Tuning an antibody interface against ClpS

The binder covers a patch of ClpS, the Clp protease adapter of Neisseria meningitidis serogroup B, where helices present hydrophobic side chains and histidines beside a polar, acidic loop. It is an antibody Fv, numbered sequentially along each chain. All structures and effects described here are computational predictions, untested by experiment.

Target: MTAQHQSDTLLHRLNTLPPKRYGVFLLNDDYTTMEFVVEILTEIFMLGQEQAVAVMLLVHHEGKGLCGTYTRDIAQTKQQQVMQRAKAEGHPLQCIVEEI

Starting design: VH: EVQLVESGGGLVQPGGSLRLSCAASGFTLNGNFMNWVRQAPGKGLEWVGEIINFLGVVTTHYAESVKGRFTISRDDSKNSLYLQMNSLKTEDTAVYYCARFPLGFGRRDRGDDQVDPWGQGTTVTVSS VL: DIVMTQTPLSLSVTPGQPASISCKSSQSLLRSNGKDRLNWVLQKPGQSPQRLIYEASNRDSGVPDRFSGSGSGTDFTLKISRVEAEDVGVYYCMQGRLPYTFGQGTKLEIK

Predicted complex (target, then binder):
């Protein structure tokens, strides 16, 4: 029983960079209703009601809050949906996209 | 007219407990940021904590000096805000005010929010 | 906690003369939406506090035009263009980032 097994080979894999990520944020204002902001967060960003209220309160307290993280095209689509809904319902709510 | 009226203050020994009430009229507490602020004799204002109840979600925040000892709650059916104070210390001696602090969303939609109300205060004395 | 520092702590003014109160914060109060979370609150003798100015420069309803707020970031000023007898009291700046904190107060008196 003299067999000796040794593996010196290390398989090195090239790390691939993850796709760039973009955050979609709401900005606080004095006129948009809390109800509308929660509606946006649940219907466009698919948040549960408790999480949507928490994000809305974060926007209220900090001035800005992250709604979700996406690839660039999806983030821009989400932003456009928010801006179109806000305009249609007469709210001054602003939504921005930033690279994270 | 929008009003807040505090009650329940009194004399209590260190280590004791006391519950303050704040009755609101002229607006509903739901969807409003309600705060407790205190003022020790001859001293400035000190924020104590905040509560908001919206769509069944209740969120509270407390000053570090009272965290773990004080609890803010509300009863929307009575349109009332409460401050439960436990493990009281002599440095908790103050006039306690309740106040509405609307900062942001929906601030201008309330119809009667020209002046954010503060109550008249209720006095708590913690002394041996 | 954000520390709010007011100067002066006491101010004695002849009626009709201007008054100026400075408030400095240990951190920026400017939010990502471009608004400062800074309020000015007055407590008249024997009364509860009342807010005068919100978001650094906006007067609350019913507040006389002689009151004005200015500044941004960490440096803020409350000015009274002509002090009247009814302006007597203690003025506090308050920052609106949790946990909320107040300045020490500035007592305004009439000479």
């Amino acid at each position: 029983m003299t067999a000796q097994h040794q593996s010196d080979t290390l398989l090195h894999r090239l790390n691939t960079l993850p796709p760039k990520r973009y955050g979609v944020f709401l900005l606080n204002d004095d006129y948009t209703t809390m109800e509308f902001v929660v509606e946006i967060l649940t219907e466009i960003f698919m948040l549960g009601q408790e999480q949507a209220v928490a994000v809305m309160l974060l926007v209220h307290h900090e001035g800005k809050g992250l709604c979700g993280t996406y690839t660039r095209d999806i983030a821009q689509t989400k932003q456009q949906q928010v801006m179109q809904r806000a305009k249609a319902e007469g709210h001054p709510l602003q939504c921005i996209v930033e690279e994270i | 007219e929008v009003q807040l009226v505090e009650s329940g203050g009194g004399l209590v020994q260190p280590g004791g407990s006391l519950r303050l009430s704040c009755a609101a009229s002229g607006f509903t507490l739901n969807g409003n940021f309600m705060n407790w602020v205190r003022q020790a004799p001859g001293k400035g204002l000190e924020w104590v904590g905040e509560i908001i109840n919206f769509l069944g979600v209740v969120t509270t925040h407390y000053a570090e000096s009272v965290k773990g000892r004080f609890t803010i709650s509300r009863d929307d059916s009575k349109n009332s805000l409460y401050l439960q104070m436990n493990s009281l210390k002599t440095e908790d001696t103050a006039v306690y005010y309740c106040a509405r602090f609307p900062l942001g969303f929906g601030r201008r939609d309330r119809g009667d929010d020209q002046v954010d109300p503060w109550g008249q205060g209720t006095t708590v004395t913690v002394s041996s | 906690d954000i520390v709010m520092t007011q100067t002066p702590l006491s101010l004695s003014v002849t009626p009709g003369q201007p008054a100026s109160i400075s408030c400095k914060s240990s951190q920026s109060l400017l939010r990502s939406n471009g608004k400062d979370r800074l309020n000015w609150v007055l407590q008249k003798p024997g009364q509860s506090p009342q807010r005068l100015i919100y978001e650094a420069s906006n007067r609350d309803s019913g507040v006389p035009d002689r009151f004005s707020g200015s500044g941004s970031g960490t440096d803020f000023t409350l000015k009274i263009s002509r002090v009247e007898a009814e302006d007597v009291g203690v003025y506090y700046c308050m920052q609106g980032r949790l946990p909320y904190t107040f300045g020490q107060g500035t007592k305004l008196e009439i000479k």

Each candidate is made from and compared with the baseline, the best design so far. Only mutations that bring a predicted gain are carried forward.

1. The candidate combines F to M at heavy-chain position 105, R to A at heavy-chain 107 and R to A at light-chain 31. The phenylalanine lies among target N28, D29, T32, V37, M56, V59 and L93, while the arginines pair with target D30 and E62, respectively. Predicted binding is about unchanged. Methionine keeps much of the hydrophobic contact and both salt bridges disappear, but the individual effects cannot be separated.

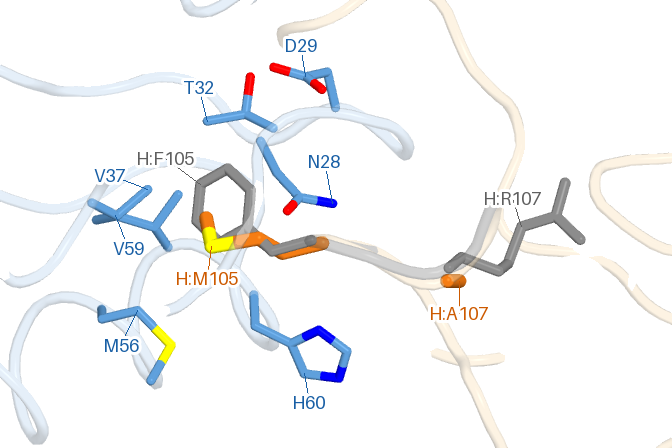
Heavy-chain F to M at 105 and R to A at 107 near target D30, V37 and M56, with old side chains gray, new ones orange and target residues blue. Each close-up shows one of several predicted models, with close polar atoms joined by dashes; the description keeps to bonds found in a majority of the models.

2. The mutation is V to M at heavy-chain position 57, which rests against target E50 and V53. The predicted effect is neutral. Methionine touches the same pair, so its extra length apparently adds little.

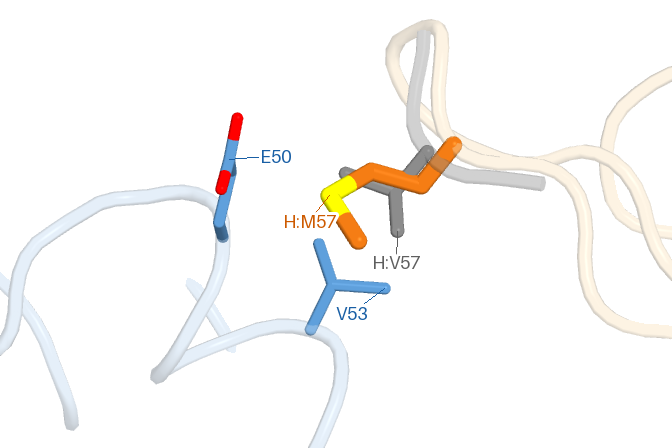
Heavy-chain V to M at 57, with target E50 and V53.

3. N to D at light-chain position 33 replaces an amide hydrogen-bonded to the backbone of target N28. The result is a predicted gain, and the mutation enters the baseline. Aspartate hydrogen-bonds to N28 and fits against both it and target G63, suggesting that it seats this light-chain loop more snugly.

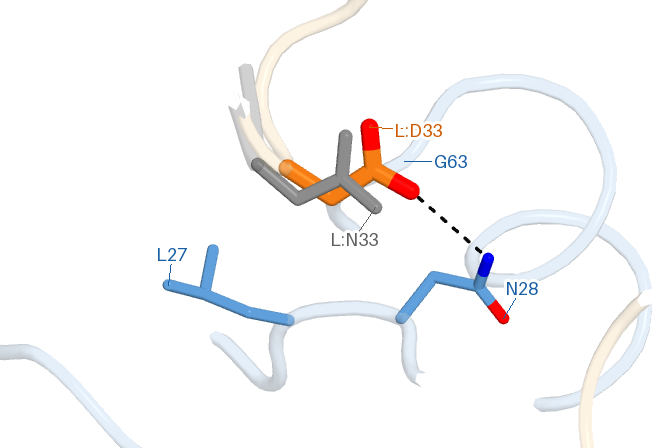
Light-chain N to D at 33, with target L27, N28 and G63.

4. R to W at heavy-chain position 108 alters a residue that touches target Y31 and shares a backbone hydrogen bond with D30. Predicted binding stays level. Tryptophan lies against target T33 and M34 instead, perhaps trading contacts of similar worth.

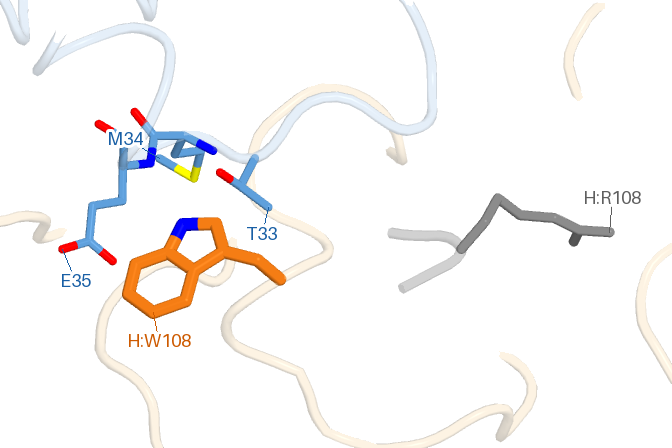
Heavy-chain R to W at 108 near target T33, M34 and E35, with the old binder overlaid on the new pose.

5. The candidate carries R to G at heavy-chain position 107, where arginine touches target D30 and bonds to its backbone. There is no clear predicted change. Glycine keeps the backbone bond and heavy-chain R108 forms a salt bridge with D30, so the side chain at 107 seems dispensable.

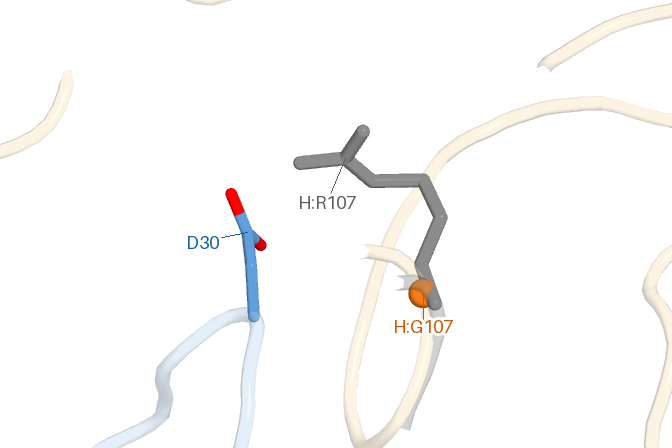
Heavy-chain R to G at 107, with target D30.

6. Three heavy-chain mutations come together: F to V at position 54, L to S at 55 and F to W at 105. F54 covers target M34, E35, V38, V53 and M56; L55 meets target V38, Q49 and V53; F105 sits between the acidic loop and the helices. The net predicted effect is neutral. The smaller residues give up V38 and V53, while tryptophan adds hydrogen bonds to the target backbone at D30 and T32, possibly compensating.

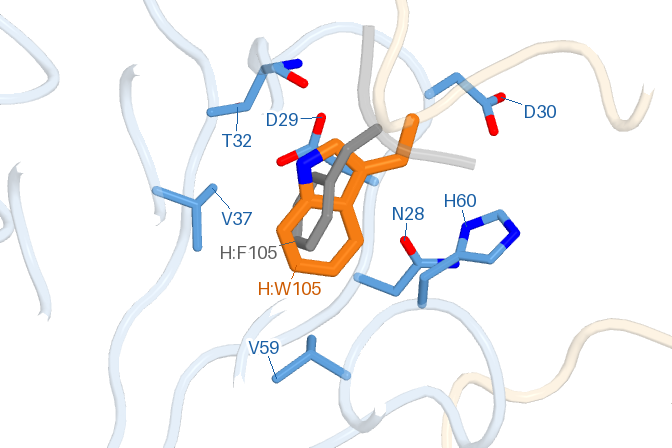
Heavy-chain F to W at 105, with target N28, D30, T32, V37 and H60.

7. L to Q at heavy-chain position 55 changes the leucine lying against target V38, Q49 and V53. The candidate is a comparable predicted binder. Glutamine loses that packing but hydrogen-bonds through its backbone to Q49, and new contacts between heavy-chain F105 and target H60 may help offset the loss.

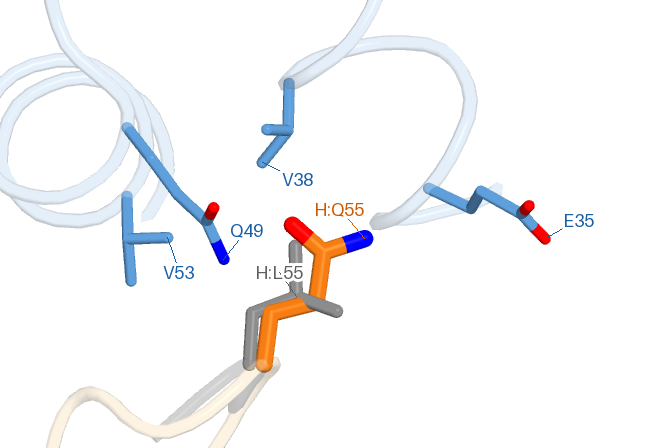
Heavy-chain L to Q at 55, with target V38, Q49 and V53.

8. F to N at heavy-chain position 105 replaces the ring that contacts the target's acidic loop, V37, M56, V59 and L93. This is predicted to strengthen binding, and the candidate becomes the baseline. Asparagine has no persistent target contact, although heavy-chain T59 now meets target L57 and light-chain R31 rests on target E62. Removing the ring may let the Fv settle differently, but the local contacts do not explain the gain.

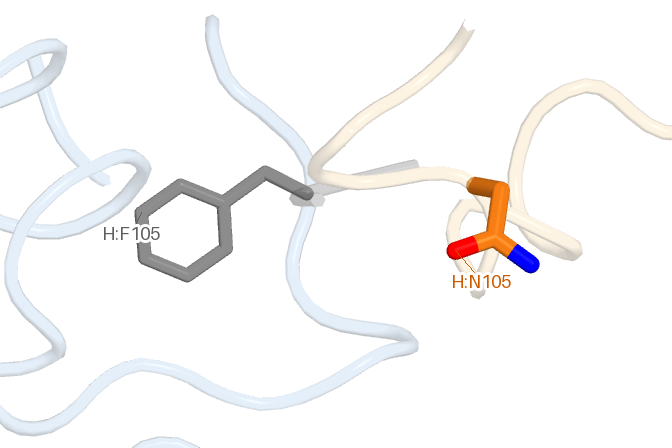
Heavy-chain F to N at 105, with the old binder overlaid on the new pose and no target residue near enough to draw.

9. The mutation is L to I at heavy-chain position 103, which only grazes target H60. Predicted binding hardly moves. Isoleucine is just as peripheral, which probably makes its different branching unimportant.

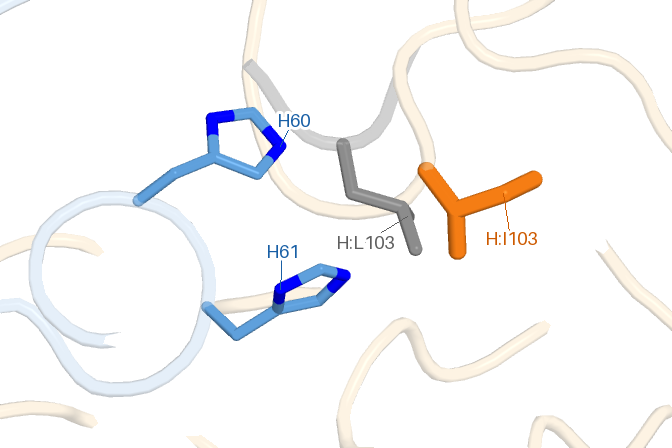
Heavy-chain L to I at 103, with target H60 and H61.

10. L to H at heavy-chain position 55 alters a residue that touches target V38 and Q49 and bonds to Q49 through its backbone. The predicted effect is negative. Histidine merely brushes target E35 and Q49. Its rigid, polar ring may fit less readily than leucine or the flexible glutamine tolerated on an earlier baseline.

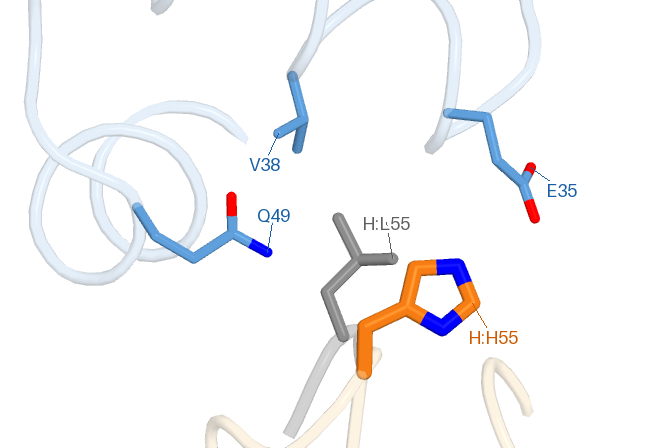
Heavy-chain L to H at 55, with target E35, V38 and Q49.

11. The candidate joins G to S at heavy-chain position 104, N to M at heavy-chain 105 and L to P at light-chain 98. The glycine backbone bonds to target H60, asparagine lacks a lasting partner, and leucine touches target H61. Neither a gain nor a loss is predicted. Serine adds hydrogen bonds to target N28 and H60, methionine reaches M34, M56, V59 and H60, and proline retains H61. These additions may be cancelled by the light chain's loss of the R31 salt bridge to target E62 and the D33 bond to target N28.

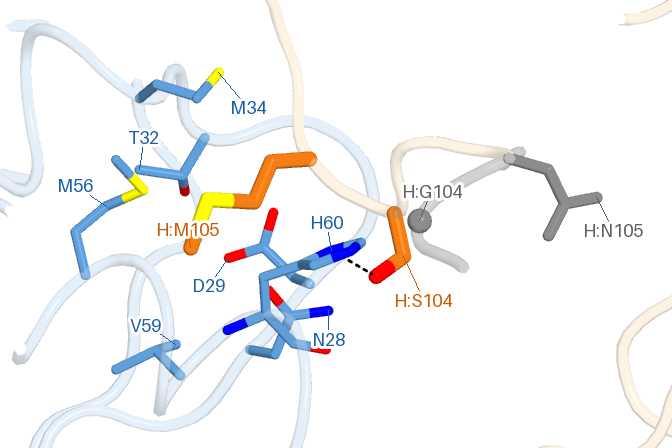
Heavy-chain G to S at 104 and N to M at 105 near target N28, M34, M56 and H60, with the old binder overlaid on the new pose.

12. K to H at light-chain position 35 replaces a lysine paired with target D30. Predicted binding is much the same. Histidine holds no stable contact, suggesting that this salt bridge is not essential.

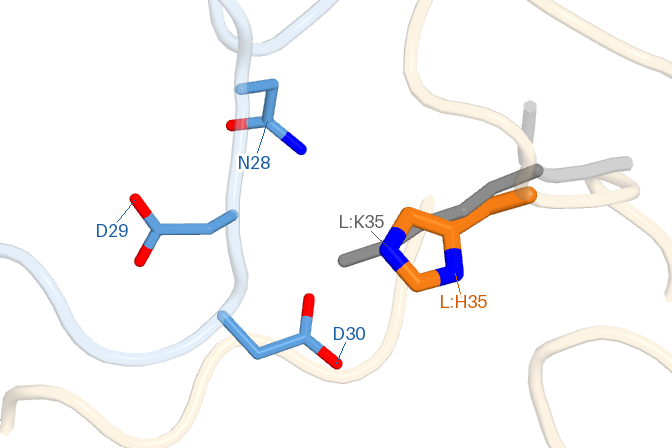
Light-chain K to H at 35, with target N28, D29 and D30.

13. The mutation is L to S at heavy-chain position 55, where leucine meets target V38 and Q49. The candidate is a poorer predicted binder. Serine keeps Q49, including the backbone bond, but loses V38. That hydrophobic contact may matter more on this baseline than in candidates 6 and 7, which tolerate its absence.

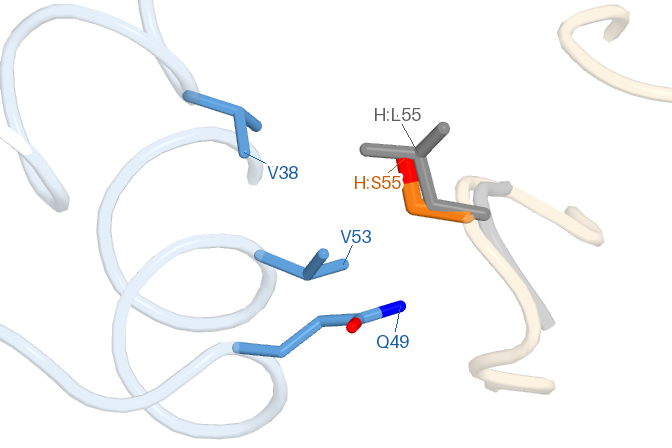
Heavy-chain L to S at 55, with target V38, Q49 and V53.

14. The heavy chain receives G to H at position 31, G to S at 104 and N to M at 105. Beforehand, G31 skims target M34, the G104 backbone bonds to target H60, and N105 has no consistent partner. The predicted effect is positive, and all three join the baseline. Histidine hydrogen-bonds to target E35, serine bonds to N28 and H60, and methionine nestles among T33, M34, V37, M56, V59 and H60. Polar bonds around a flexible hydrophobic side chain plausibly suit this site. Candidate 11 differs at both heavy-chain 31 and light-chain 98, so no single mutation earns the credit.

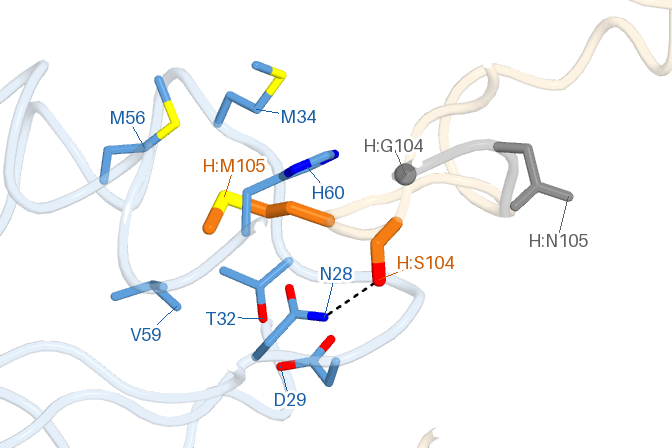
Heavy-chain G to S at 104 and N to M at 105 beside target N28, M34, V59 and H60, with the old binder overlaid on the new pose.

15. R to K at heavy-chain position 108 changes a residue that touches target D30 and Y31, holding D30 by a salt bridge and a backbone bond. A predicted loss follows. Lysine preserves these contacts, so they do not explain it. The cause may be indirect, since heavy-chain H31 loses its bond to target E35 and heavy-chain S104 rearranges its contacts.

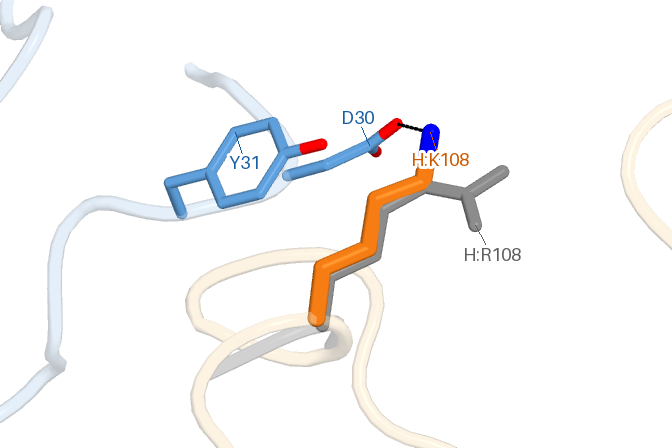
Heavy-chain R to K at 108, with target D30 and Y31.

16. D to T at light-chain position 33 replaces the aspartate that bonds to target N28 and touches G63. The mutation is predicted to weaken binding. Threonine scarcely reaches target N28 and D29, and light-chain R31 and S32 lose their bonds to target E62. A branched side chain may position this loop less well than aspartate does.

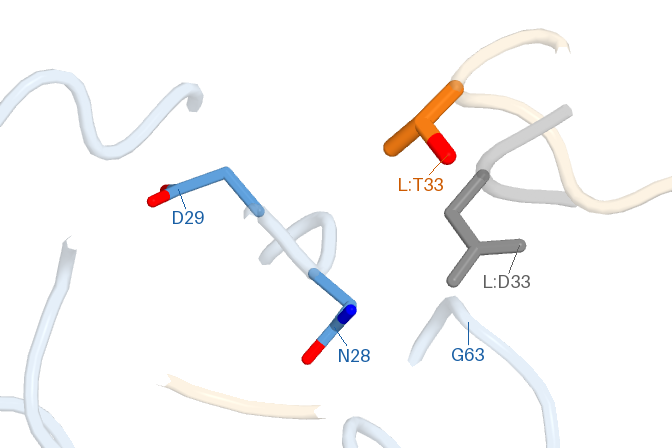
Light-chain D to T at 33, with target N28, D29 and G63.

Candidate 14 is the best design overall and a far better predicted binder than the start, with a confidently modelled interface. It carries heavy-chain H31, S104 and M105 and light-chain D33.

Final design: VH: EVQLVESGGGLVQPGGSLRLSCAASGFTLNHNFMNWVRQAPGKGLEWVGEIINFLGVVTTHYAESVKGRFTISRDDSKNSLYLQMNSLKTEDTAVYYCARFPLSMGRRDRGDDQVDPWGQGTTVTVSS VL: DIVMTQTPLSLSVTPGQPASISCKSSQSLLRSDGKDRLNWVLQKPGQSPQRLIYEASNRDSGVPDRFSGSGSGTDFTLKISRVEAEDVGVYYCMQGRLPYTFGQGTKLEIK

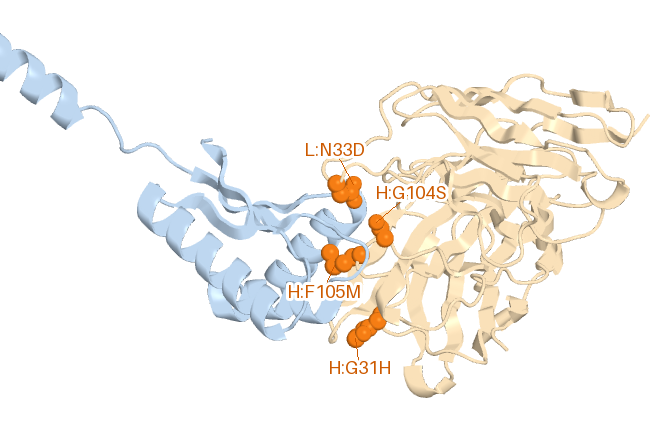
The final complex, with the target pale blue, the binder pale orange and side chains that differ from the start as orange spheres.

Against this surface, the predictions favor a hydrophobic center bordered by hydrogen bonds. Heavy-chain F33, I52, F54, L55, V57 and M105 cover the target helices around M34, V37, V38, V53, M56 and L57. Heavy-chain position 105 needs no aromatic ring: asparagine is preferred to phenylalanine, and methionine does well together with heavy-chain H31 and S104, whose polar groups reach target E35, N28 and H60.

At the border, the predictions favor aspartate at light-chain 33 against target N28, backbone pairing from heavy-chain 106 to 108 along the acidic loop, and arginine over lysine at heavy-chain 108. The salt bridge from light-chain K35 appears less important. In the later baselines, the substitutions to avoid are histidine or serine at heavy-chain 55, lysine at heavy-chain 108 and threonine at light-chain 33.